# Reshaping a nanobody against a bacterial nucleotidyl transferase domain protein

The target is a bacterial protein containing a polymerase nucleotidyl transferase domain, and the sequence shown may be just one domain of it.

Target sequence: MRFNIDNFQNEIRALCEQLSVARLDLFGSAMTDEFNDESDLDFVVDFLPNQSNLLDRFLALQNHLQKIFNRRIDLITRKSIRNPYLKASIERTKKNVFASYS

The site spans helices, strands and loops, and mixes hydrophobic patches with charged and polar groups. The binder is a nanobody (VHH).

Starting design: QVQLQESGGGLVQPGGSLRLSCAASGRIENVLMSSWFRQAPGKEREFVATAVGKYGETFYADSVQGRFTVSRDNAKNTVYLQMNSLKPEDTAVYYCAIRLRTSPTGSKDYWGQGTQVTVSS

Predicted starting complex, target first:
Amino acid sequence: MRFNIDNFQNEIRALCEQLSVARLDLFGSAMTDEFNDESDLDFVVDFLPNQSNLLDRFLALQNHLQKIFNRRIDLITRKSIRNPYLKASIERTKKNVFASYS
Amino acid sequence: QVQLQESGGGLVQPGGSLRLSCAASGRIENVLMSSWFRQAPGKEREFVATAVGKYGETFYADSVQGRFTVSRDNAKNTVYLQMNSLKPEDTAVYYCAIRLRTSPTGSKDYWGQGTQVTVSS
């Protein structure tokens, strides 16, 4: 059963704006019929350029998403994706959850 | 429970390299963060580098960016810090820290004993 993130859009938007997130995409098992109550949520995040305190914002995003969804959250930045199989999997399964105007 | 042992410190000349290791004993599952901190005499402990989550996203203090690389070998339960282009200001006791998941939203941190790195001519 796929994860339905649409019920959380207002909370996610407020959080992403506060943390200067440029784009947030859900991917992985959440986008498949194998998703269940024990499943983690995986996100790709891009932050707006020229921002300080990236670690703090990365951890804050992760922690707040864990609170919103009461689940383990795993984040990766798009710049850090090196594994071509992971990259392909992300592109096949991703669902955009937040995008800033730029 | 979990005990951490650092190794690989020592005396090195400016411009040199060292690789620190942090071996974890006990059961290691659900590692949330694998981090390195350092403390020079008379200063507060400061962040150096970390690898976060199952994808291993890395972050570095500005002072070491481009010179240090943190990594994990999960099969050996070991975290590494590769230190290149060492400078005298890198002289410190280096500490390993691992954060483990204890519940859906809870965690516990474990710290090593420290290993001395001295950079001097």
């Amino acid at each position: 059963m796929r994860f339905n993130i649409d019920n959380f859009q207002n909370e996610i938007r407020a959080l992403c704006e506060q943390l200067s997130v440029a784009r947030l995409d859900l991917f992985g098992s959440a986008m498949t019929d194998e998703f269940n109550d024990e499943s983690d949520l995986d996100f790709v995040v891009d932050f707006l350029p020229n921002q300080s305190n990236l670690l703090d914002r990365f951890l804050a995003l992760q922690n707040h998403l864990q609170k919103i969804f009461n689940r383990r959250i795993d984040l990766i930045t798009r710049k850090s994706i090196r594994n071509p199989y992971l990259k392909a999997s992300i592109e096949r399964t991703k669902k955009n959850v937040f995008a800033s105007y730029s | 429970q979990v005990q951490l042992q650092e190794s690989g410190g020592g005396l090195v000349q400016p411009g040199g390299s060292l690789r620190l290791s942090c071996a974890a004993s006990g059961r290691i599952e659900n590692v949330l963060m694998s981090s390195w901190f350092r403390q020079a005499p008379g200063k507060e402990r400061e962040f150096v580098a970390t690898a976060v989550g199952k994808y291993g996203e890395t972050f570095y203090a500005d002072s070491v960016q481009g010179r240090f690389t943190v990594s994990r070998d999960n099969a050996k339960n070991t975290v590494y810090l590769q230190m290149n282009s060492l400078k005298p200001e890198d002289t410190a006791v280096y500490y390993c820290a691992i954060r483990l998941r204890t519940s859906p939203t809870g965690s516990k941190d474990y710290w090593g004993q420290g290993t001395q790195v001295t950079v001097s001519s």

Residues are numbered sequentially along each chain rather than by an antibody scheme, and belong to the binder unless marked as the target's. Nothing here is measured in a lab: the structures are predicted, and each effect is judged from the computed interface.

At the start, M33 in CDR1, F47 in the framework, and T50, V52 and F59 in CDR2 cover a helical patch formed by the target's L54, L55, F58 and L59. Also in CDR2, K54 and Y55 meet the target's acidic D42 and D74, while E57 reaches its T77 and S80. N30 in CDR1 and R101 in CDR3 contact target R72, and T105 rests on target Q66.

## Step 1: N30->F/Y55->T

The pair N30->F/Y55->T is expected to reduce affinity sharply, so the starting design stays. N30 hydrogen-bonds to target R72. Y55 lies against the target's F27, D42, D74, I76 and L86, with a hydrogen bond to that D42. Phenylalanine lacks asparagine's polar group and threonine lacks tyrosine's reach, so either swap could be costly. The variant has no reliable pose in which to inspect new contacts.

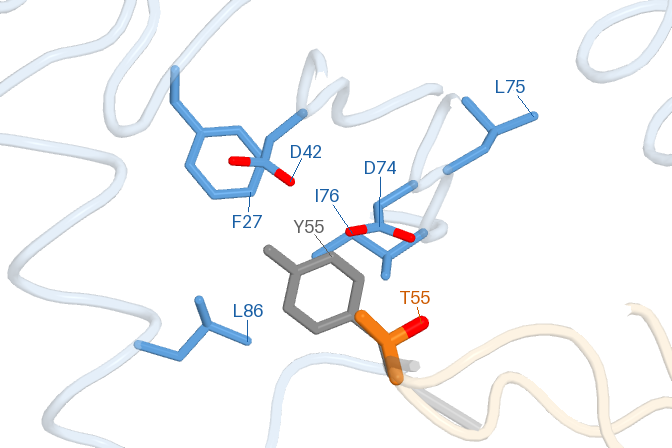
Y55->T near target F27, D42, D74, I76 and L86, with the old side chain gray, the new one orange and target residues blue. The close-ups each come from a single predicted structure, whose polar contacts are dashed; the text goes by what most predictions agree on, which may be fewer bonds.

## Step 2: K54->H/F59->Y

With K54->H/F59->Y, the design greatly underperforms the start in silico and is dropped. K54 forms a salt bridge with target D42 and a backbone hydrogen bond to target D74, while F59 sits on the target's L54, L55 and F58. Histidine is shorter than lysine and mostly neutral, and tyrosine would bring a hydroxyl to a nonpolar patch. Both are plausible costs, but the variant cannot be placed with confidence.

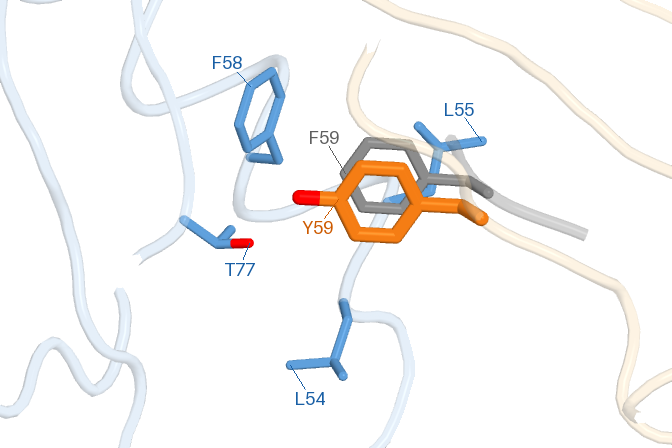
F59->Y beside the target's L54, L55, F58 and T77.

## Step 3: G53->H/E57->H

The CDR2 swaps G53->H/E57->H are predicted to destabilize the complex severely, and neither is kept. G53 only grazes target D74. E57 leans on target F58 and T77, and hydrogen-bonds to target S80 and to both the backbone and side chain of target T77. Histidines might crowd the loop or break this network, though no dependable pose shows which.

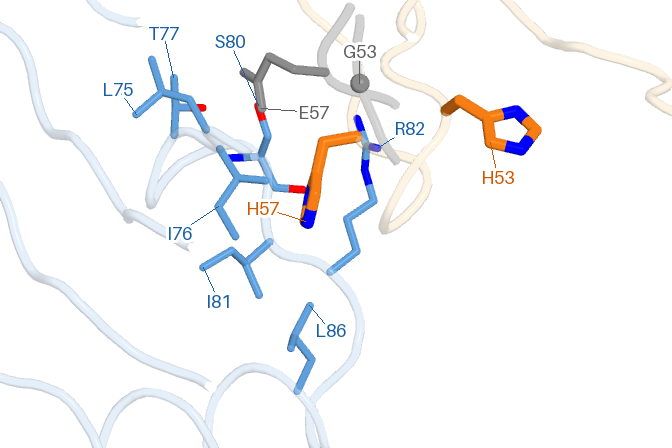
G53->H/E57->H with target L75, I76, T77, S80 and L86.

## Step 4: T50->G/F59->I

A large drop in affinity is expected from T50->G/F59->I, so the start remains the best design so far. T50 and F59 both touch target L55, and F59 also covers target L54 and F58. Removing one side chain and shrinking the other probably leaves this patch poorly covered. The new contacts are too uncertain to read.

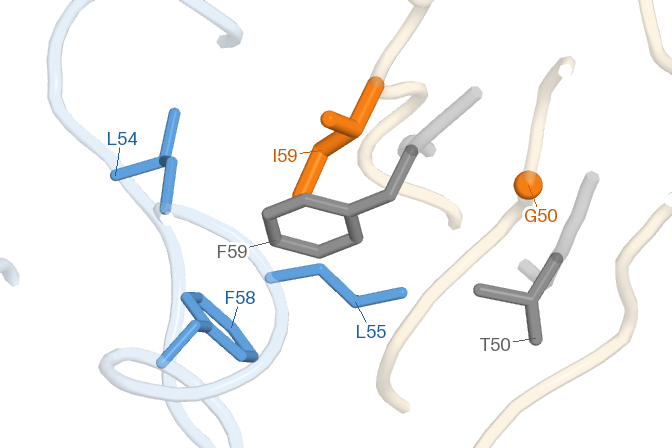
T50->G/F59->I next to target L54, L55 and F58.

## Step 5: V52->F

On its own, V52->F underperforms by a wide margin in silico and is discarded. Valine contacts the target's F58 and L59. Phenylalanine keeps these and reaches target L55 too, but K54 loses its backbone hydrogen bond to target D74. The ring may be too bulky for CDR2 to sit as before, despite the extra hydrophobic contact.

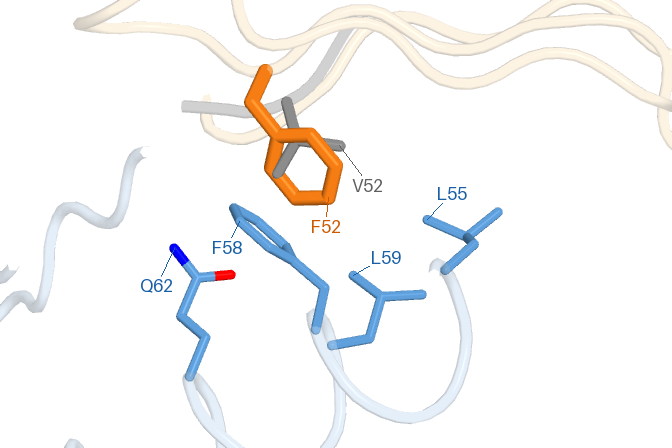
V52->F among the target's L55, F58, L59 and Q62.

## Step 6: N30->Q/V52->S

Swapping N30->Q/V52->S is predicted to destabilize the complex greatly, and the start is retained. The hydrogen bond from N30 to target R72 disappears, with Q30 finding no lasting partner. S52 merely brushes the target's F58, L59 and Q62. A small polar side chain seems a poor replacement for valine on this largely nonpolar surface, although the loss at position 30 may also matter.

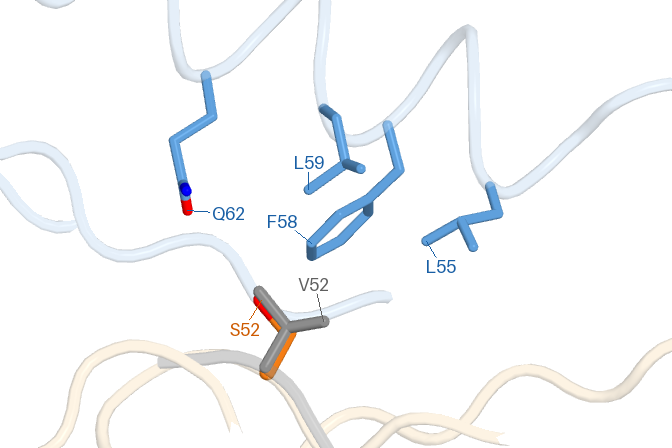
V52->S with target L55, F58, L59 and Q62.

## Step 7: E57->N/F59->A

E57->N/F59->A is expected to reduce affinity steeply and is not carried forward. Asparagine shortens and neutralizes the side chain that bonds to target T77 and S80. Alanine removes the ring covering target L54, L55 and F58, which could cost much buried surface. No trustworthy pose emerges, and this step cannot separate the two effects.

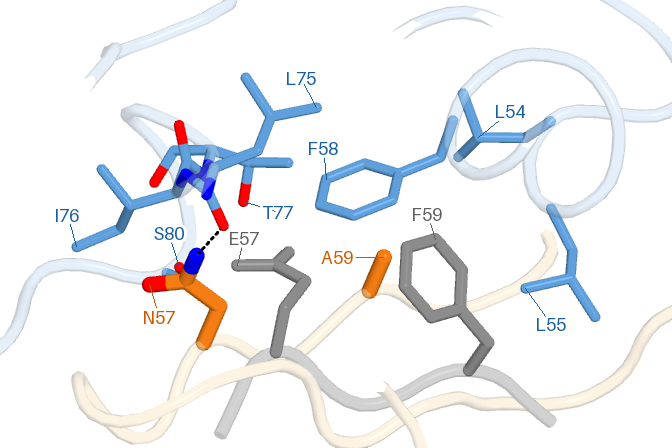
E57->N/F59->A near target L54, L55, F58, T77 and S80.

## Step 8: R101->Y

In CDR3, R101->Y outperforms the start in silico and becomes the best design so far. Arginine lies against target R72, putting positive charges close together. Tyrosine keeps that contact without the charge, and also touches and hydrogen-bonds to target Q66. Nearby, P104 gains contact with target R71. Relief of repulsion probably contributes, along with a ring that offers both a broad surface and a polar tip.

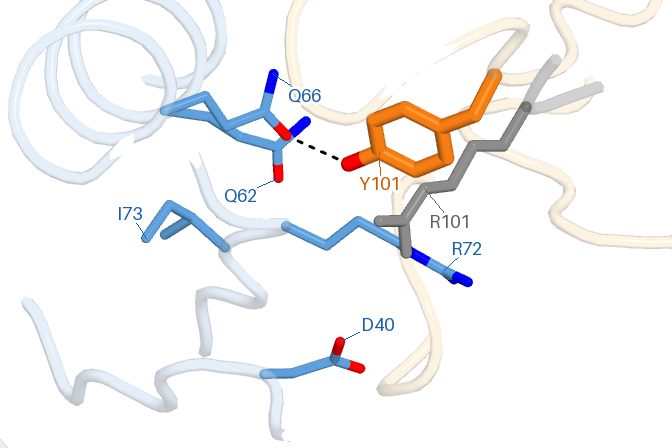
R101->Y beside the target's Q62, Q66, R72 and I73.

## Step 9: G106->L

Added to the Y101 design, G106->L leaves predicted affinity about the same, and glycine stays. Neither residue makes lasting contact with the target from this CDR3 position, so the added hydrophobic side chain appears to have nothing to cover.

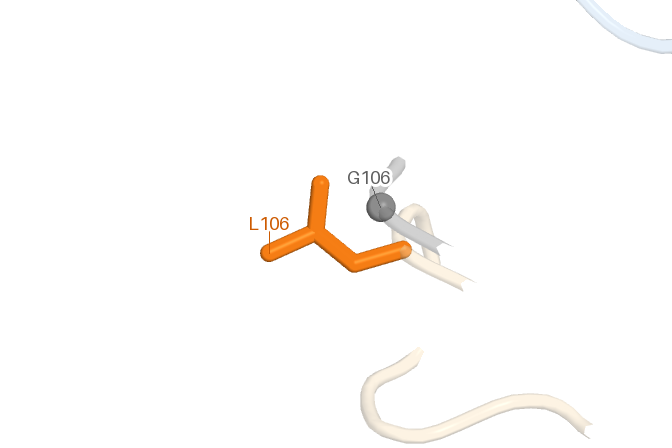
G106->L, with no target residue close enough to draw.

## Step 10: E57->N/K108->Y

Together, E57->N/K108->Y are expected to enhance affinity, and both join Y101 in the best design so far. Like glutamate, N57 touches target F58 and hydrogen-bonds to target S80 and the backbone of target T77. It gives up the other contacts with that threonine but adds a hydrogen bond to the backbone of target L75. An amide can both donate and accept such bonds, which may suit this strand.

Position 108 in CDR3 has no steady partner on the target before or after. Elsewhere, L32 gains contact with target Q62 and V52 leaves target L59. Y101 trades its earlier contacts with target Q66 for a backbone hydrogen bond, and also bonds to target D74. N57 offers the more direct explanation, but neither swap is isolated. Its acceptance here suggests that F59->A is the larger problem in step 7.

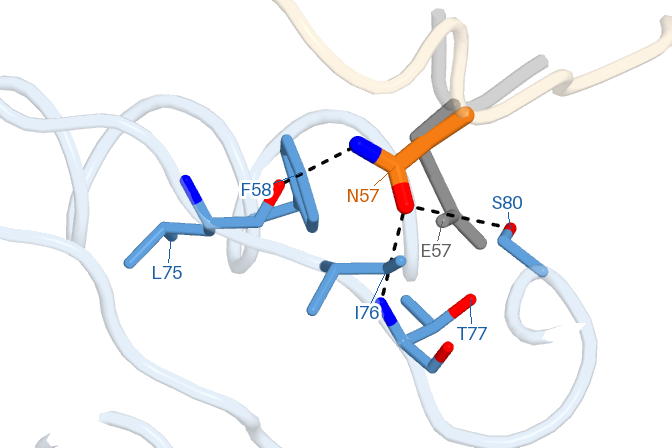
E57->N with target F58, L75, I76, T77 and S80.

## Step 11: N57->Y

N57->Y is predicted to destabilize the complex relative to the best design so far, so asparagine remains. Tyrosine rests on the target's F58, T77 and S80 and hydrogen-bonds to that T77. It loses the bonds to target S80 and to the backbone of target L75 and T77. Bonding to the strand backbone seems more valuable here than added bulk.

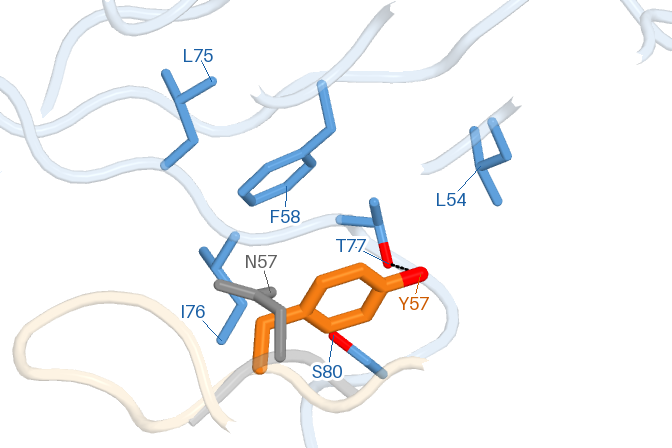
N57->Y near the target's F58, L75, T77 and S80.

## Step 12: V52->Y

Affinity is expected to fall sharply with V52->Y, which is set aside. Valine now touches only target F58, whereas tyrosine also reaches target L59, Q62 and L75. K54 gains a salt bridge to target D40, and N57 shifts from target F58 to target I76. These gains do not explain the result, though the shifts hint that a ring at 52 again displaces CDR2.

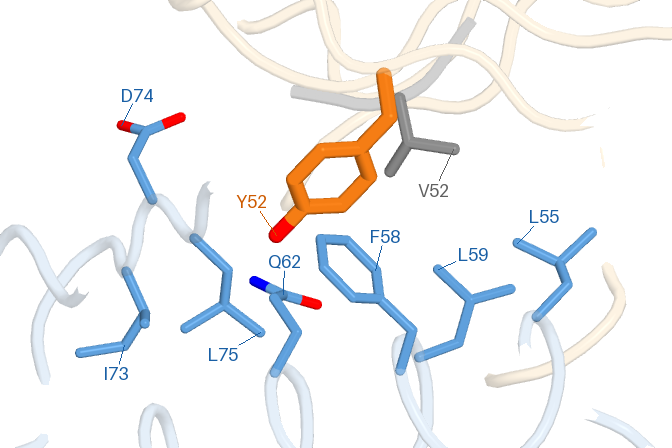
V52->Y among target F58, L59, Q62 and L75.

## Step 13: G53->I/Y101->K

The G53->I/Y101->K variant underperforms in silico and is dropped. Neither new side chain holds a target contact, so Y101's links to target Q66, R72 and D74 vanish. K54 loses its salt bridge to target D42 and its backbone bond to target D74, and L32 leaves target Q62. N57 and F59 gain contacts with target T77, apparently too little to compensate. Lysine may be repelled by target R72, and isoleucine may distort the loop beside K54.

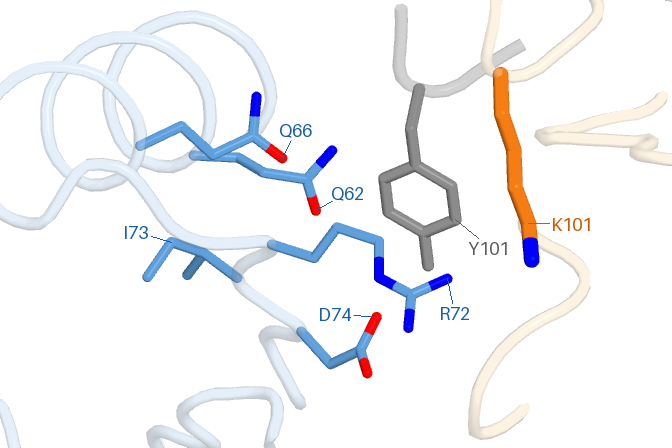
Y101->K with the target's Q62, Q66, R72 and D74.

## Step 14: G53->L/F59->H

A less stable complex is predicted for G53->L/F59->H, so neither swap is kept. L53 finds no steady partner, and H59 retains target L54 and L55 but loses target F58. N57 also leaves target F58 and loses its bond to the backbone of target T77. K54 exchanges its backbone bond to target D74 for a salt bridge. Although N57 now touches target I76 and R99 touches target L59, poorer hydrophobic cover and lost backbone bonds may outweigh those gains.

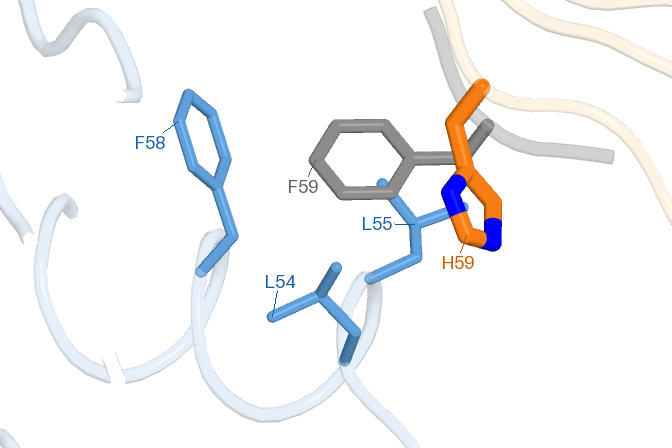
F59->H beside target L54, L55 and F58.

## Step 15: V52->F/T58->W

V52->F/T58->W heavily underperforms the best design so far in silico and is rejected. F52 extends beyond target F58 to target L59 and Q62, while binder position 58 has no lasting contact in either form. K54 gains salt bridges to target D40 and D74, and N57 meets target I76. The contacts alone do not account for the drop, but steps 5 and 12 suggest that the ring at 52 could be enough.

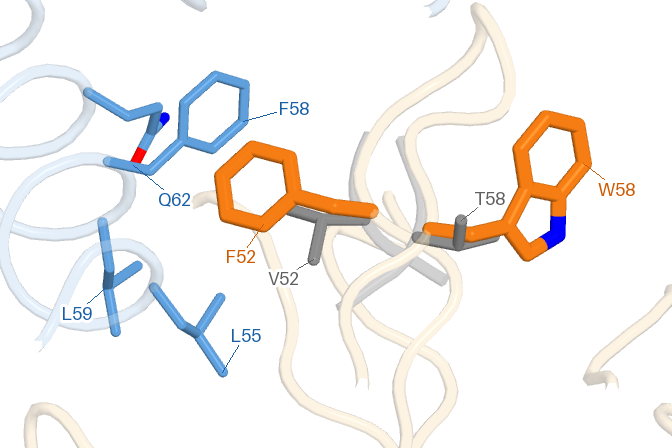
V52->F/T58->W with target L55, F58, L59 and Q62.

## Step 16: L32->V/K54->Q

Combining L32->V/K54->Q is expected to reduce affinity, and the best design so far stands. In CDR1, the shorter valine only skims target Q62, on which leucine rests. Q54 touches and hydrogen-bonds to target D74, but has no charge for the salt bridge to target D42. Losing a positive charge beside these aspartates is a likely cost, though V32 may share responsibility.

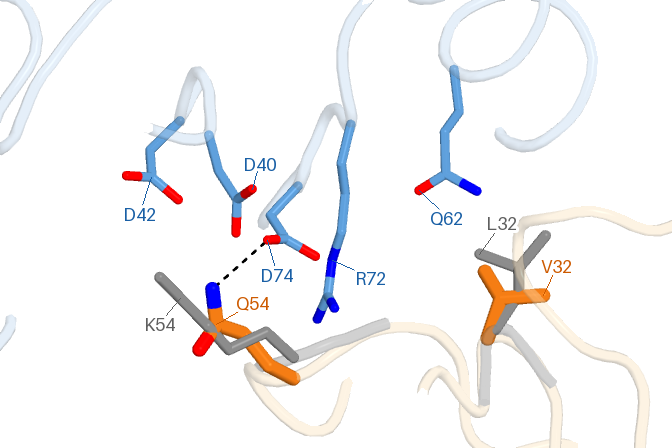
L32->V/K54->Q near the target's D40, D42, Q62 and D74.

## Step 17: Y55->N

The single swap Y55->N is predicted to destabilize the complex and is not adopted. Of tyrosine's contacts with target F27, D42, D74, I76 and L86, asparagine keeps only the one with I76. K54 also loses its salt bridge to target D42 and its backbone bond to target D74. A small polar group seems unable to fill this part of the site.

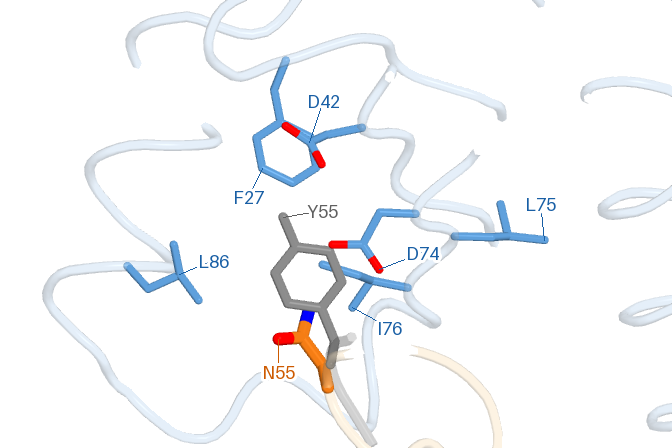
Y55->N among target F27, D42, D74, I76 and L86.

## Step 18: V31->I

In silico, V31->I performs on a par with the best design so far, and valine is retained. This CDR1 position makes no persistent target contact with either side chain, consistent with an extra carbon making little difference.

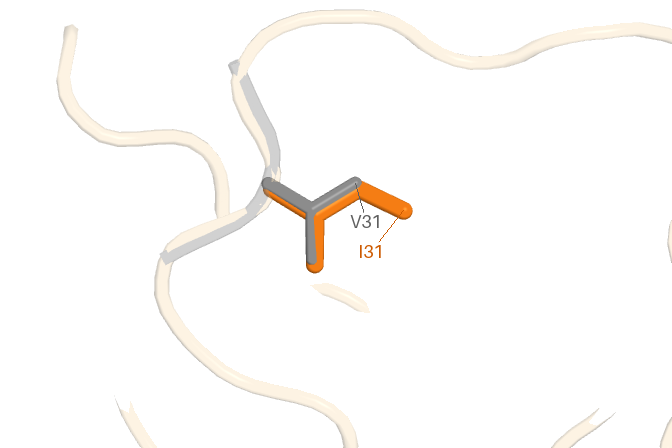
V31->I, with no target residue near enough to be shown.

## Step 19: Y55->L

Reduced affinity is expected with Y55->L, so tyrosine stays. Leucine touches only target I76, giving up the rest of tyrosine's contacts, including the hydrogen bond to target D42. K54 gains a salt bridge to target D40, which does not appear to make up for this. With both leucine and asparagine falling short, the position probably benefits from tyrosine's combination of a broad ring and a hydroxyl.

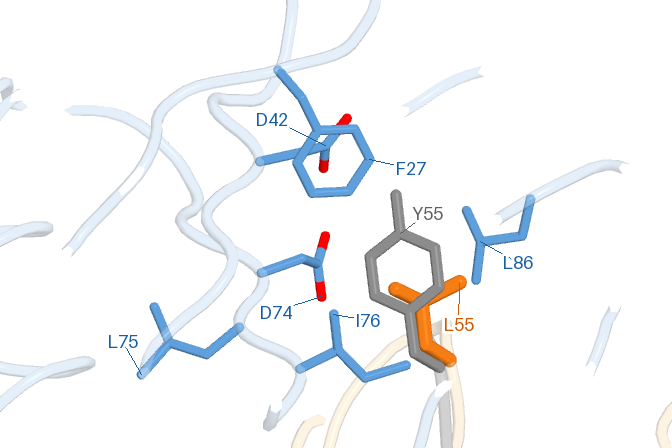
Y55->L beside target F27, D42, D74, I76 and L86.

## The final design

The best design overall comes from step 10 and carries E57->N/R101->Y/K108->Y. It far outperforms the start in silico, and its interface is predicted with confidence.

Final sequence: QVQLQESGGGLVQPGGSLRLSCAASGRIENVLMSSWFRQAPGKEREFVATAVGKYGNTFYADSVQGRFTVSRDNAKNTVYLQMNSLKPEDTAVYYCAIRLYTSPTGSYDYWGQGTQVTVSS

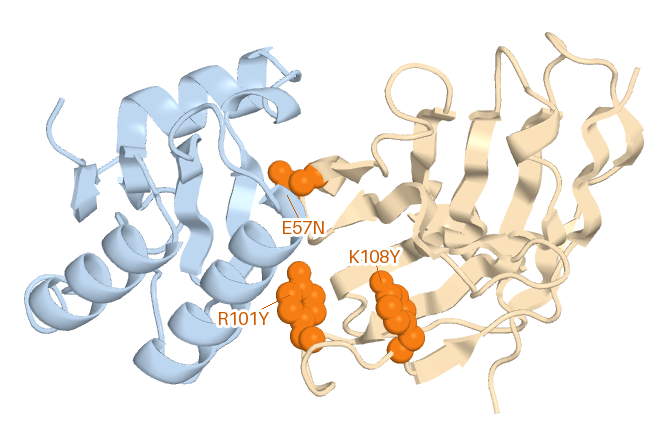
The whole final complex, with the target pale blue, the binder pale orange and side chains that differ from the start as orange spheres.

## What this target wants from a binder

The predictions favor an interface carried by CDR2. Facing the target's D42 and D74, they favor a positive lysine at 54 and a tyrosine at 55, whose ring also spans target F27, I76 and L86. At 57 they favor a compact amide that bonds to the backbone of target L75 and T77, though its gain is seen only alongside Y108.

Over the target's helical patch, the favored design keeps a small hydrophobic valine at 52 and a phenylalanine at 59, supported by L32, M33, F47 and T50. In CDR3, a neutral tyrosine at 101 suits the target's Q66, R72 and D74.

The predictions argue against aromatic rings at 52 despite their added contacts, smaller side chains at 55, tyrosine at 57 and positive charge at 101. Every variant that replaces G53, K54 or F59 also fares worse, although each carries a second swap. Adding hydrophobic bulk at 31 or 106, where there is no lasting target contact, brings no predicted benefit.